# An antibody Fv against a bacterial GST N-terminal domain-containing protein

Our starting design is an antibody Fv that sits across a largely helical face of its target, a bacterial GST N-terminal domain-containing protein. Every structure and binding effect here is a prediction rather than a measurement, and may be mistaken.

Target sequence: MFRMLTLYYKQDCPFCRRVTAVIDRLQLQVELKDAGDEAVEAELVARGGKMLVPYLVDDNKNVEMYESDDIVAHLQANYGTASSTPSRPRISISDNVCVSCEG

Starting design: VH: QVQLVQSGAEVKKPGASVKVSCKAFGYTFTDGLMHWVRQAPGQGLEWVGWIRPSTGLTNYAQKFQGRVTMTRDTSISTAYMELSRLRSDDTAVYYCARRLDSQLYLDIWGQGTMVTVSS VL: DIQMTQSPSSVSASVGDRVTIACRASESVLNLLNWYQQRPGKAPQLLIYAASFLQSGVPSRFSGSGSGTDFTLTINSLQPEDFATYYCQQSLPLPRTFGGGTKLEIK

Folding the sequences together gives this model.
Amino acid sequence: MFRMLTLYYKQDCPFCRRVTAVIDRLQLQVELKDAGDEAVEAELVARGGKMLVPYLVDDNKNVEMYESDDIVAHLQANYGTASSTPSRPRISISDNVCVSCEG
Amino acid sequence: QVQLVQSGAEVKKPGASVKVSCKAFGYTFTDGLMHWVRQAPGQGLEWVGWIRPSTGLTNYAQKFQGRVTMTRDTSISTAYMELSRLRSDDTAVYYCARRLDSQLYLDIWGQGTMVTVSS
Amino acid sequence: DIQMTQSPSSVSASVGDRVTIACRASESVLNLLNWYQQRPGKAPQLLIYAASFLQSGVPSRFSGSGSGTDFTLTINSLQPEDFATYYCQQSLPLPRTFGGGTKLEIK
Repeated sequence: MFRMLTLYYKQDCPFCRRVTAVIDRLQLQVELKDAGDEAVEAELVARGGKMLVPYLVDDNKNVEMYESDDIVAHLQANYGTASSTPSRPRISISDNVCVSCEG
Repeated sequence: QVQLVQSGAEVKKPGASVKVSCKAFGYTFTDGLMHWVRQAPGQGLEWVGWIRPSTGLTNYAQKFQGRVTMTRDTSISTAYMELSRLRSDDTAVYYCARRLDSQLYLDIWGQGTMVTVSS
Repeated sequence: DIQMTQSPSSVSASVGDRVTIACRASESVLNLLNWYQQRPGKAPQLLIYAASFLQSGVPSRFSGSGSGTDFTLTINSLQPEDFATYYCQQSLPLPRTFGGGTKLEIK
């Protein structure tokens, strides 16, 4: 894949849902890795040094980052001209607390 | 007590620059973001941008790109917003507002700094 | 940019009344919608986050609802201290955008 974007996430993390909604709005192709899986969690810790989500790896720009605000800012600055019809987000945020979420 | 204290009112001529400060008290300054929001007299709120004090990373609304510079000094827990090439329509109250990394909202606001741009 | 449209722009009401303020986003913002209260001459203060959660210290007469594009702030049993301007704000994409505000005047 020419874009080589990866997002480590968890299903019930509101900060992750914000990032995936932005990914959908920009129509980006992103490999999603569910850090609820032990092997993926270990991979995340090995890459970023922390057991926190969301975590973005952008191999095109050779950067990696935590923090949903930083991730959204990065994606919009570098990929904000996506074409075709945007996907409609279906994610709802029911709780602002997540044990392994940012902050 | 947690609070943000801003520098005093400024009167400037068109074409000048202004630098507003925002000093944080009662919390870890490097936790989260500092946003800047302005409000022209009798008007609504307008987002200017944010800075991440821990890294210095910034994001500006496109309207201000090229004219705004946000900086910080972590040794004194202070964020700064500088706006250059001032115009009369930059007359506004400028607020700093904090966003902790655990939150998706602006929970503590500074008192505001009135910047008046007039000939 | 996501445009946030508030209605009405102003409303007059009496103490004890129920007031409803609407906010509509030009695109879905999920439930990432906050409400701020700004009393005259003061900085805004957070009332509600994530569409429906009350910030600590906010009286229970305030409530929020909605998701996607349509949101509502409701004030039950209006009190004299509630005269203020109310702003909605989305926190999904950048730039952060605010509604135009609703000025609540209490008779």

Numbering runs sequentially along each chain, with binder residues marked VH or VL.

VH mostly faces the target's acidic Glu67, Asp69 and Asp70, with its third binding loop, CDR-H3, reaching target Phe15. VL faces the target's basic Arg18 and Arg25, touches the helix carrying Val72, Ala73 and Gln76, and meets the stretch from Ile91 to Asn96. Each design is compared with the parent sequence, meaning the best one so far.

## 1. VH S102L

What happens when a CDR-H3 serine becomes leucine? S102L is computed to be unfavorable, so the parent sequence stays. VH Ser102 only grazes target Phe15, Asn96, Glu102 and Gly103. With leucine, the binder cannot be placed reliably, leaving no new contacts to explain the result. A larger, oily group may be ill suited to this partly polar edge.

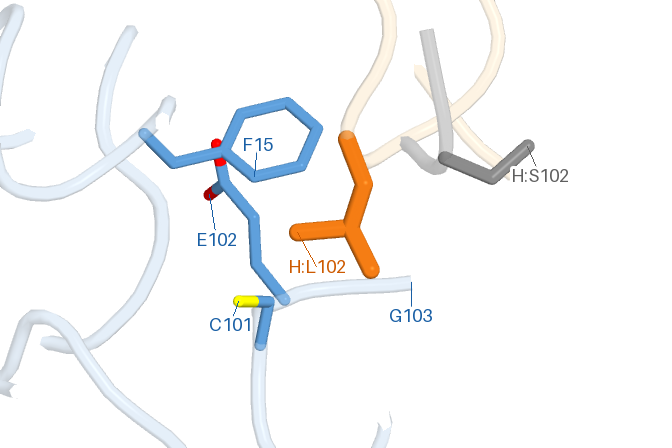
VH S102L laid onto the parent's pose, with the old side chain gray, the new one orange, and target Phe15, Cys101, Glu102 and Gly103 blue. These views use one predicted model apiece and draw its polar contacts as dashes; a bond that most other predictions lack is treated as absent in the text.

## 2. VH L57V

How does a shorter hydrophobic side chain fare in CDR-H2? The computed effect of L57V is unfavorable, and leucine remains. VH Leu57 rests against target Asp70, whereas the valine design has no dependable pose. Valine branches nearer the backbone and may lack the reach for that contact.

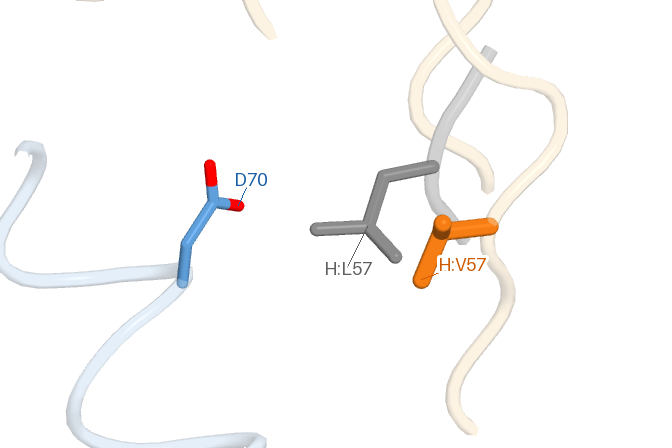
VH L57V beside target Asp70.

## 3. VL N31E

What does a negative charge do in CDR-L1? N31E is computed to be strongly favorable, and this design becomes the parent sequence. VL Asn31 lies against target Ile93 and hydrogen-bonds to its backbone. Glutamate instead forms a salt bridge with target Arg17.

Elsewhere, VH Leu104 gains packing against target Arg18, while VL Tyr49 leaves target Asn96. The likely source of the gain is the pairing of a carboxylate with the target's arginine-rich helix.

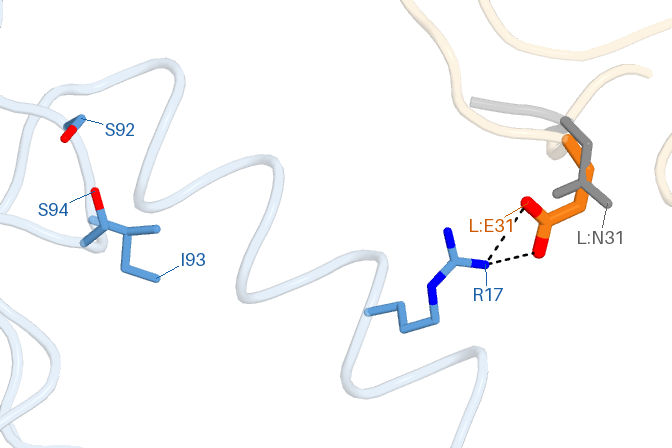
VL N31E with target Arg17, Ser92, Ile93 and Ser94.

## 4. VH L104R

Suppose a CDR-H3 leucine becomes arginine: what follows? L104R is computed to be strongly unfavorable and is dropped. VH Leu104 nestles against target Phe15 and Arg18, but the arginine design yields no trustworthy placement. Plausibly, it takes a hydrophobic partner from the aromatic ring while bringing two positive charges together.

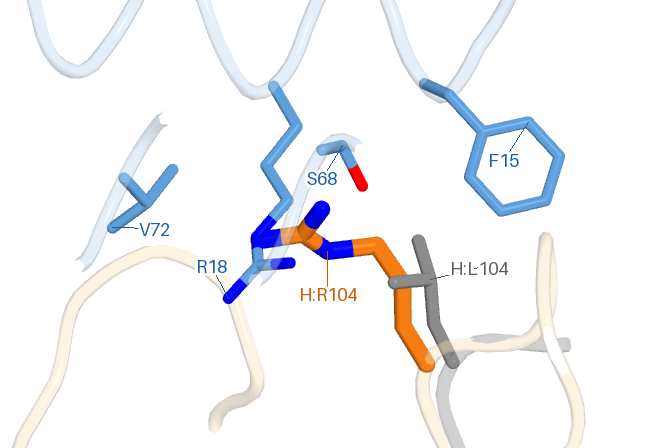
VH L104R laid onto the parent's pose, with target Phe15, Arg18, Ser68 and Val72.

## 5. VL L30W

Does tryptophan in CDR-L1 change anything? L30W is computed to be about neutral, so leucine stays. In the parent sequence, VL Leu30 touches target Arg17 and Ala21. Tryptophan keeps the first and trades the second for target Pro89.

VH Leu104 also exchanges target Arg18 for Pro14. That arginine loses its packing and backbone hydrogen bond with VL Leu92 and now lies near the like-charged VH Arg99. Gains and losses appear to cancel.

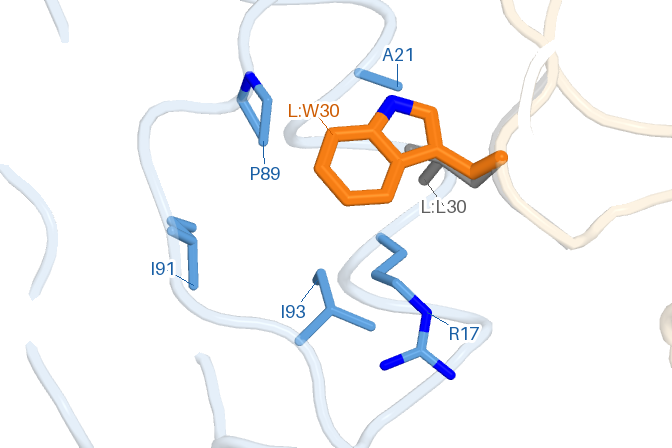
VL L30W with target Arg17, Ala21, Pro89, Ile91 and Ile93, the parent laid onto the new pose.

## 6. VH L33H

What comes of placing histidine in CDR-H1? The substitution L33H is computed to be unfavorable and is not kept. VH Leu33 packs against target Asp69. Histidine replaces that contact with a hydrogen bond to target Asp70, and VH Arg52 gains a salt bridge to target Glu67. These additions do not explain the decline, though polar groups pay a price for shedding water and may not make up for the lost packing.

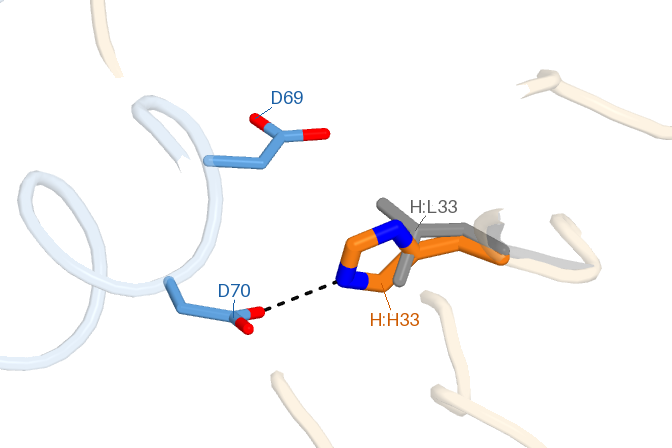
VH L33H with target Asp69 and Asp70, the parent laid onto the new pose.

## 7. VH W50N

How does asparagine compare with tryptophan in CDR-H2? W50N has a strongly unfavorable computed effect, so tryptophan stays. VH Trp50 spans target Asp69 and Ala73, and without it the binder's position is uncertain. The broad ring probably supplies a surface against this helix that a small amide cannot match.

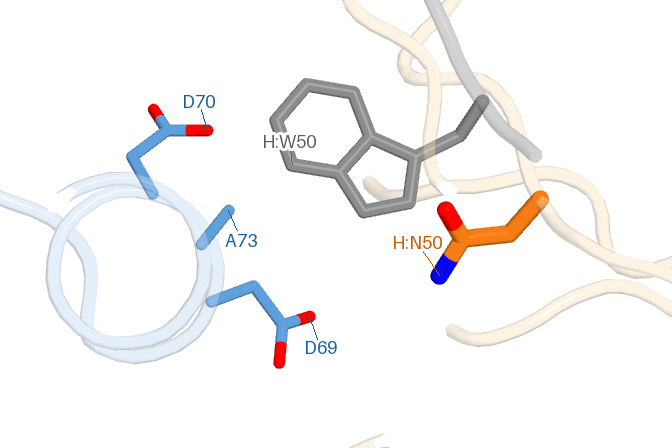
VH W50N near target Asp69, Asp70 and Ala73.

## 8. VL L32F

What if a CDR-L1 leucine becomes phenylalanine? Computed to be strongly favorable, L32F enters the parent sequence. VL Leu32 contacts only target Arg18, while phenylalanine lies against target Pro14, Arg17 and Arg18.

A flat aromatic ring suits both proline rings and arginine side chains. That wider fit seems to outweigh the changes around target Arg18, which loses packing with VH Leu104 and a backbone hydrogen bond with VL Leu92, and now has VH Arg99 close by.

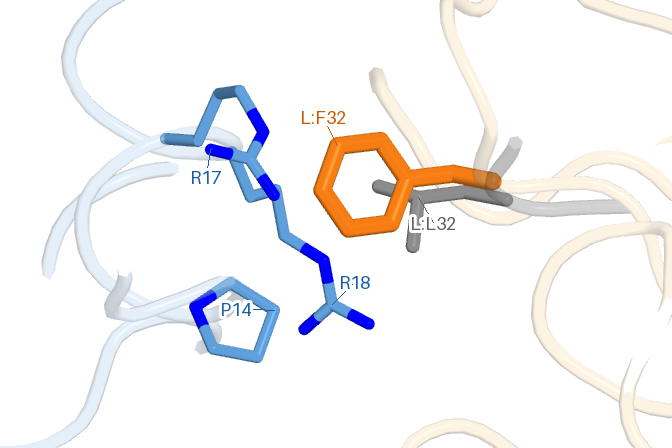
VL L32F with target Pro14, Arg17 and Arg18.

## 9. VH S102V

How does valine do in place of the CDR-H3 serine? S102V is computed to be unfavorable, and serine remains. Both residues merely brush target Phe15, and valine also skims target Glu102, so the contacts explain little. Together with the leucine result, this suggests that hydrophobic side chains suit the position poorly.

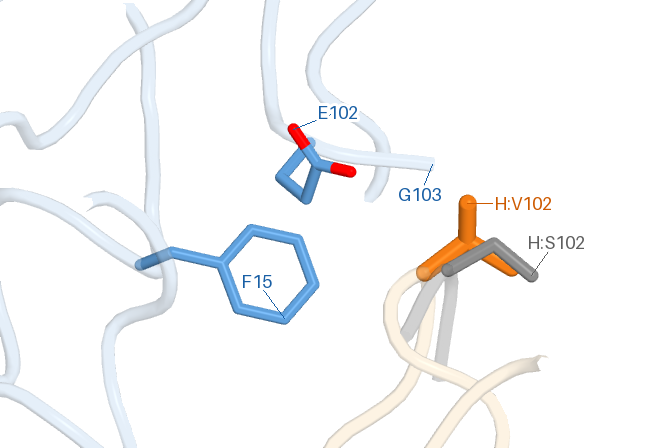
VH S102V with target Phe15, Glu102 and Gly103, the parent laid onto the new pose.

## 10. VH R99K

Does it matter which basic residue CDR-H3 carries? R99K is computed to be favorable and is carried forward. VH Arg99 forms a salt bridge with target Asp69 but sits near the positive target Arg18. Lysine keeps the bridge, adds packing on Asp69 and avoids that close approach.

VL Leu92 regains its backbone hydrogen bond to target Arg18, and the framework residue VL Ile2 meets target Arg25, although VH Asp101 now lies near the like-charged target Asp69. Keeping the attraction while easing repulsion from Arg18 may account for the benefit.

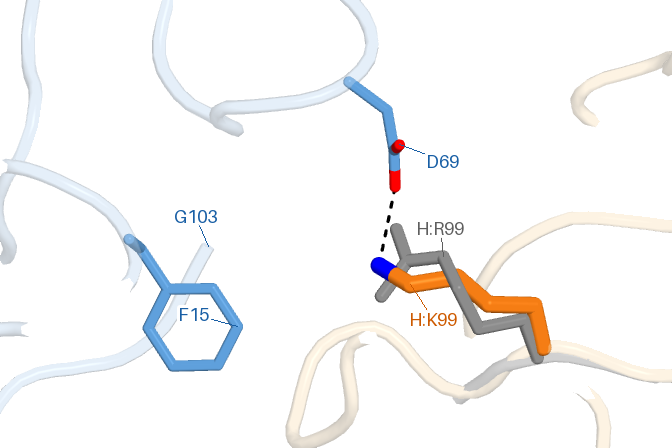
VH R99K with target Phe15, Asp69 and Gly103.

## 11. VL L92D

What does aspartate bring to CDR-L3? The computed outcome of L92D is unfavorable, leaving the parent sequence unchanged. VL Leu92 packs against target Arg18 and Ala21. Aspartate preserves the backbone hydrogen bond to Arg18 but trades the packing for a salt bridge with target Arg25. That arginine also gains a backbone hydrogen bond with VL Ser28 and loses touch with VL Ile2. Nonpolar cover seems to be worth more here than another charge pair.

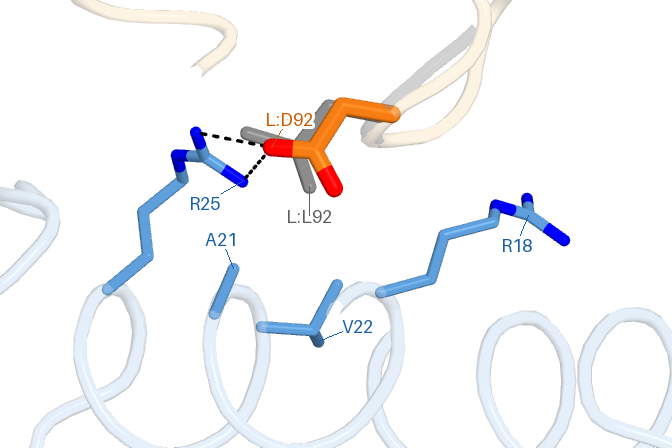
VL L92D with target Arg18, Ala21, Val22 and Arg25, the parent laid onto the new pose.

## 12. VH S102D

And if the CDR-H3 serine becomes acidic? S102D is computed to make little difference and is not adopted. Aspartate, like serine, has only glancing contact with target Phe15. Since leucine and valine each fall below their parents, the position appears to prefer small polar residues, perhaps because it faces water.

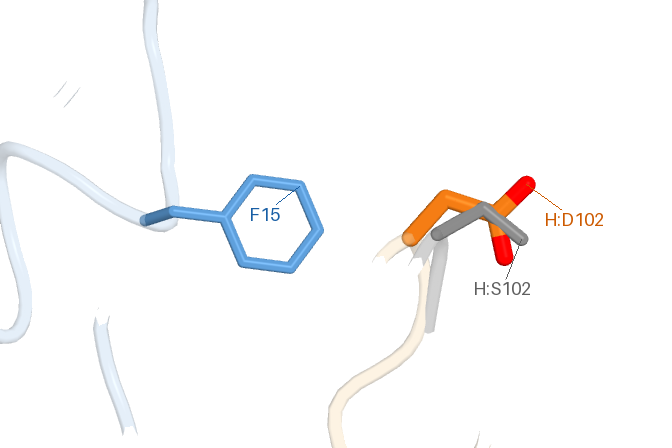
VH S102D beside target Phe15.

## 13. VH R52E

What follows from reversing a charge in CDR-H2? R52E is computed to be unfavorable, so arginine stays. VH Arg52 lies along target Glu67 and Asp70, forming a salt bridge with the latter. Glutamate loses these contacts and sets a negative charge beside Asp70.

VH Trp50 and VH Leu57 also lose their packing on target Asp69 and Asp70, respectively. Repulsion probably loosens this patch, even though VH Asp101 no longer crowds target Asp69.

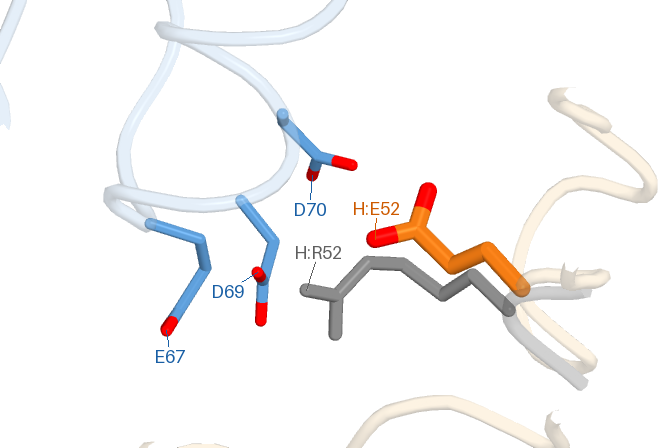
VH R52E with target Glu67, Asp69 and Asp70.

## 14. VL E31D

Does the length of this CDR-L1 acid matter? E31D is computed to be roughly neutral, and glutamate is retained. Either side chain forms a salt bridge with target Arg17. Given the earlier comparison with asparagine, charge seems to count for more than exact reach.

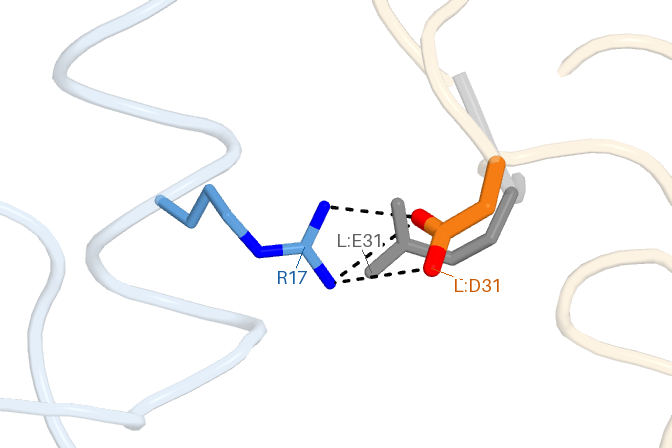
VL E31D beside target Arg17.

## 15. VL E27Q

What happens when another CDR-L1 glutamate becomes an amide? The computed effect of E27Q is negligible, so the parent sequence stands. The salt bridge from VL Glu27 to target Arg25 becomes a hydrogen bond. A neutral polar partner apparently serves this arginine about as well.

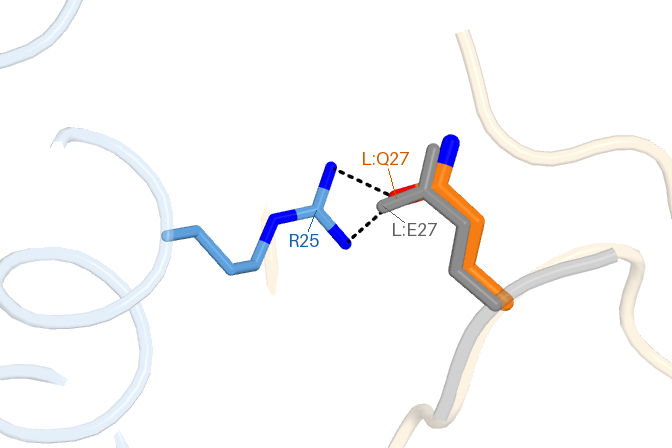
VL E27Q beside target Arg25.

## 16. VL S91Q

How does a longer polar side chain fare in CDR-L3? S91Q is computed to be about neutral and is set aside. Both residues hydrogen-bond to target Arg18 through the backbone, which may explain the tolerance. Elsewhere, VH Leu104 picks up target Pro14 while VH Trp50 loses its packing on target Asp69.

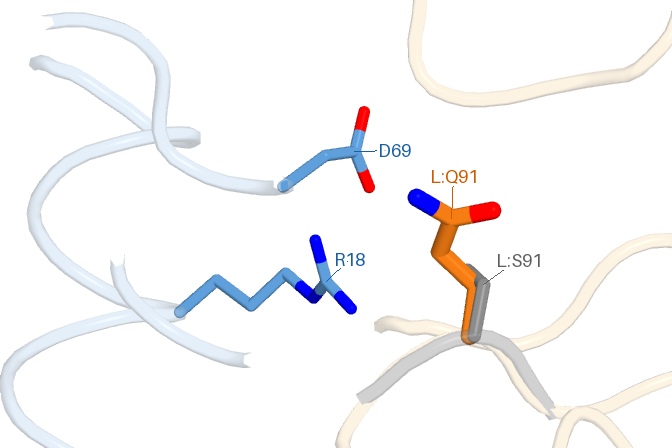
VL S91Q with target Arg18 and Asp69.

## 17. VH Q103H

What about histidine for glutamine in CDR-H3? Q103H is computed to leave things much as they are, and glutamine stays. Each only brushes target Phe15, so there seems to be little interaction to gain or lose.

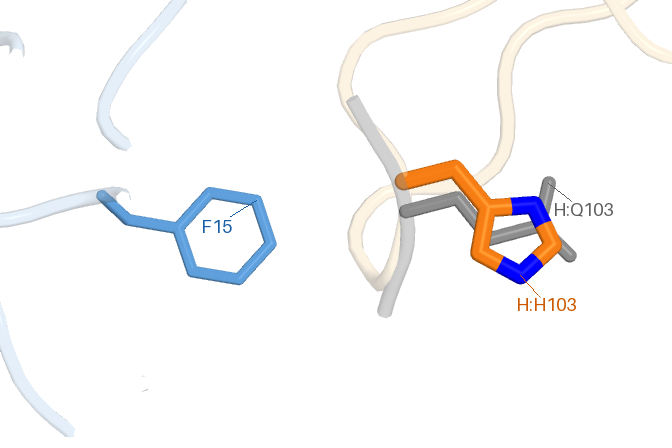
VH Q103H beside target Phe15.

## 18. VL F53N

What does replacing an aromatic ring in CDR-L2 do? F53N is computed to be essentially neutral and is not carried forward. Although VL Phe53 touches target Ser94 in the starting design, it has no consistent target contact in the parent sequence. Neither does asparagine, which fits the lack of effect.

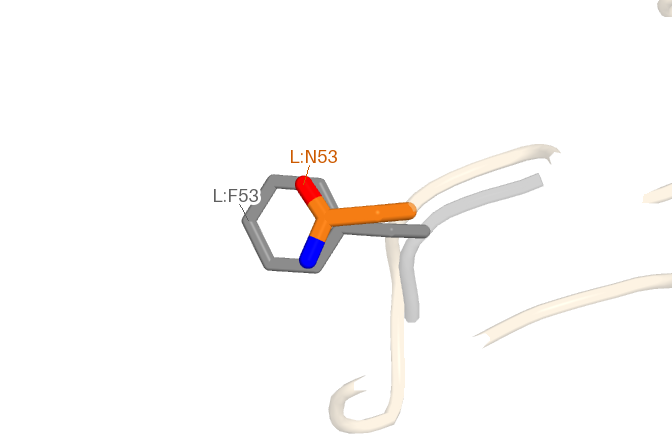
VL F53N, with no target residue near enough to draw.

## What this target wants from a binder

The best design overall combines VL N31E, VL L32F and VH R99K. It is computed to be far more favorable than the start, and its interface is modelled with confidence.

Final design: VH: QVQLVQSGAEVKKPGASVKVSCKAFGYTFTDGLMHWVRQAPGQGLEWVGWIRPSTGLTNYAQKFQGRVTMTRDTSISTAYMELSRLRSDDTAVYYCARKLDSQLYLDIWGQGTMVTVSS VL: DIQMTQSPSSVSASVGDRVTIACRASESVLEFLNWYQQRPGKAPQLLIYAASFLQSGVPSRFSGSGSGTDFTLTINSLQPEDFATYYCQQSLPLPRTFGGGTKLEIK

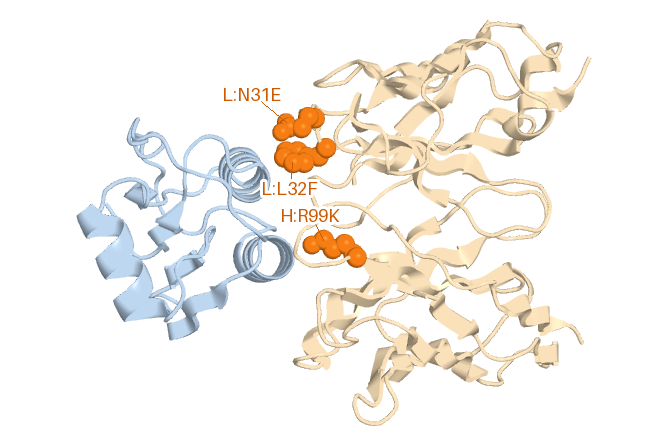
The whole final complex, with the target pale blue, the binder pale orange and the side chains changed from the start as orange spheres.

Along the target's basic helix, the predictions favor a well-placed acid together with nonpolar packing. That means glutamate or aspartate at VL 31 for target Arg17, phenylalanine at VL 32 across target Pro14, Arg17 and Arg18, and leucine at VL 92 against target Arg18 and Ala21. Either glutamate or glutamine at VL 27 can partner target Arg25, while hydrophobic VH Leu104 covers target Phe15.

At the target's acidic patch, they favor positive charges from VH Arg52 and VH Lys99, flanked by packing from VH Leu33, Trp50 and Leu57. VL Arg96 also pairs with target Asp69, and VL Leu94 rests on target Val72 and Ala73, though neither position is varied here.

The predictions weigh most heavily against replacing VH Trp50 with a small polar residue or putting arginine at VH 104. They also disfavor an acid at VH 52, a shorter side chain at VH 57, hydrophobic residues at VH 102, and trading leucine's packing for polar contacts at VH 33 or VL 92.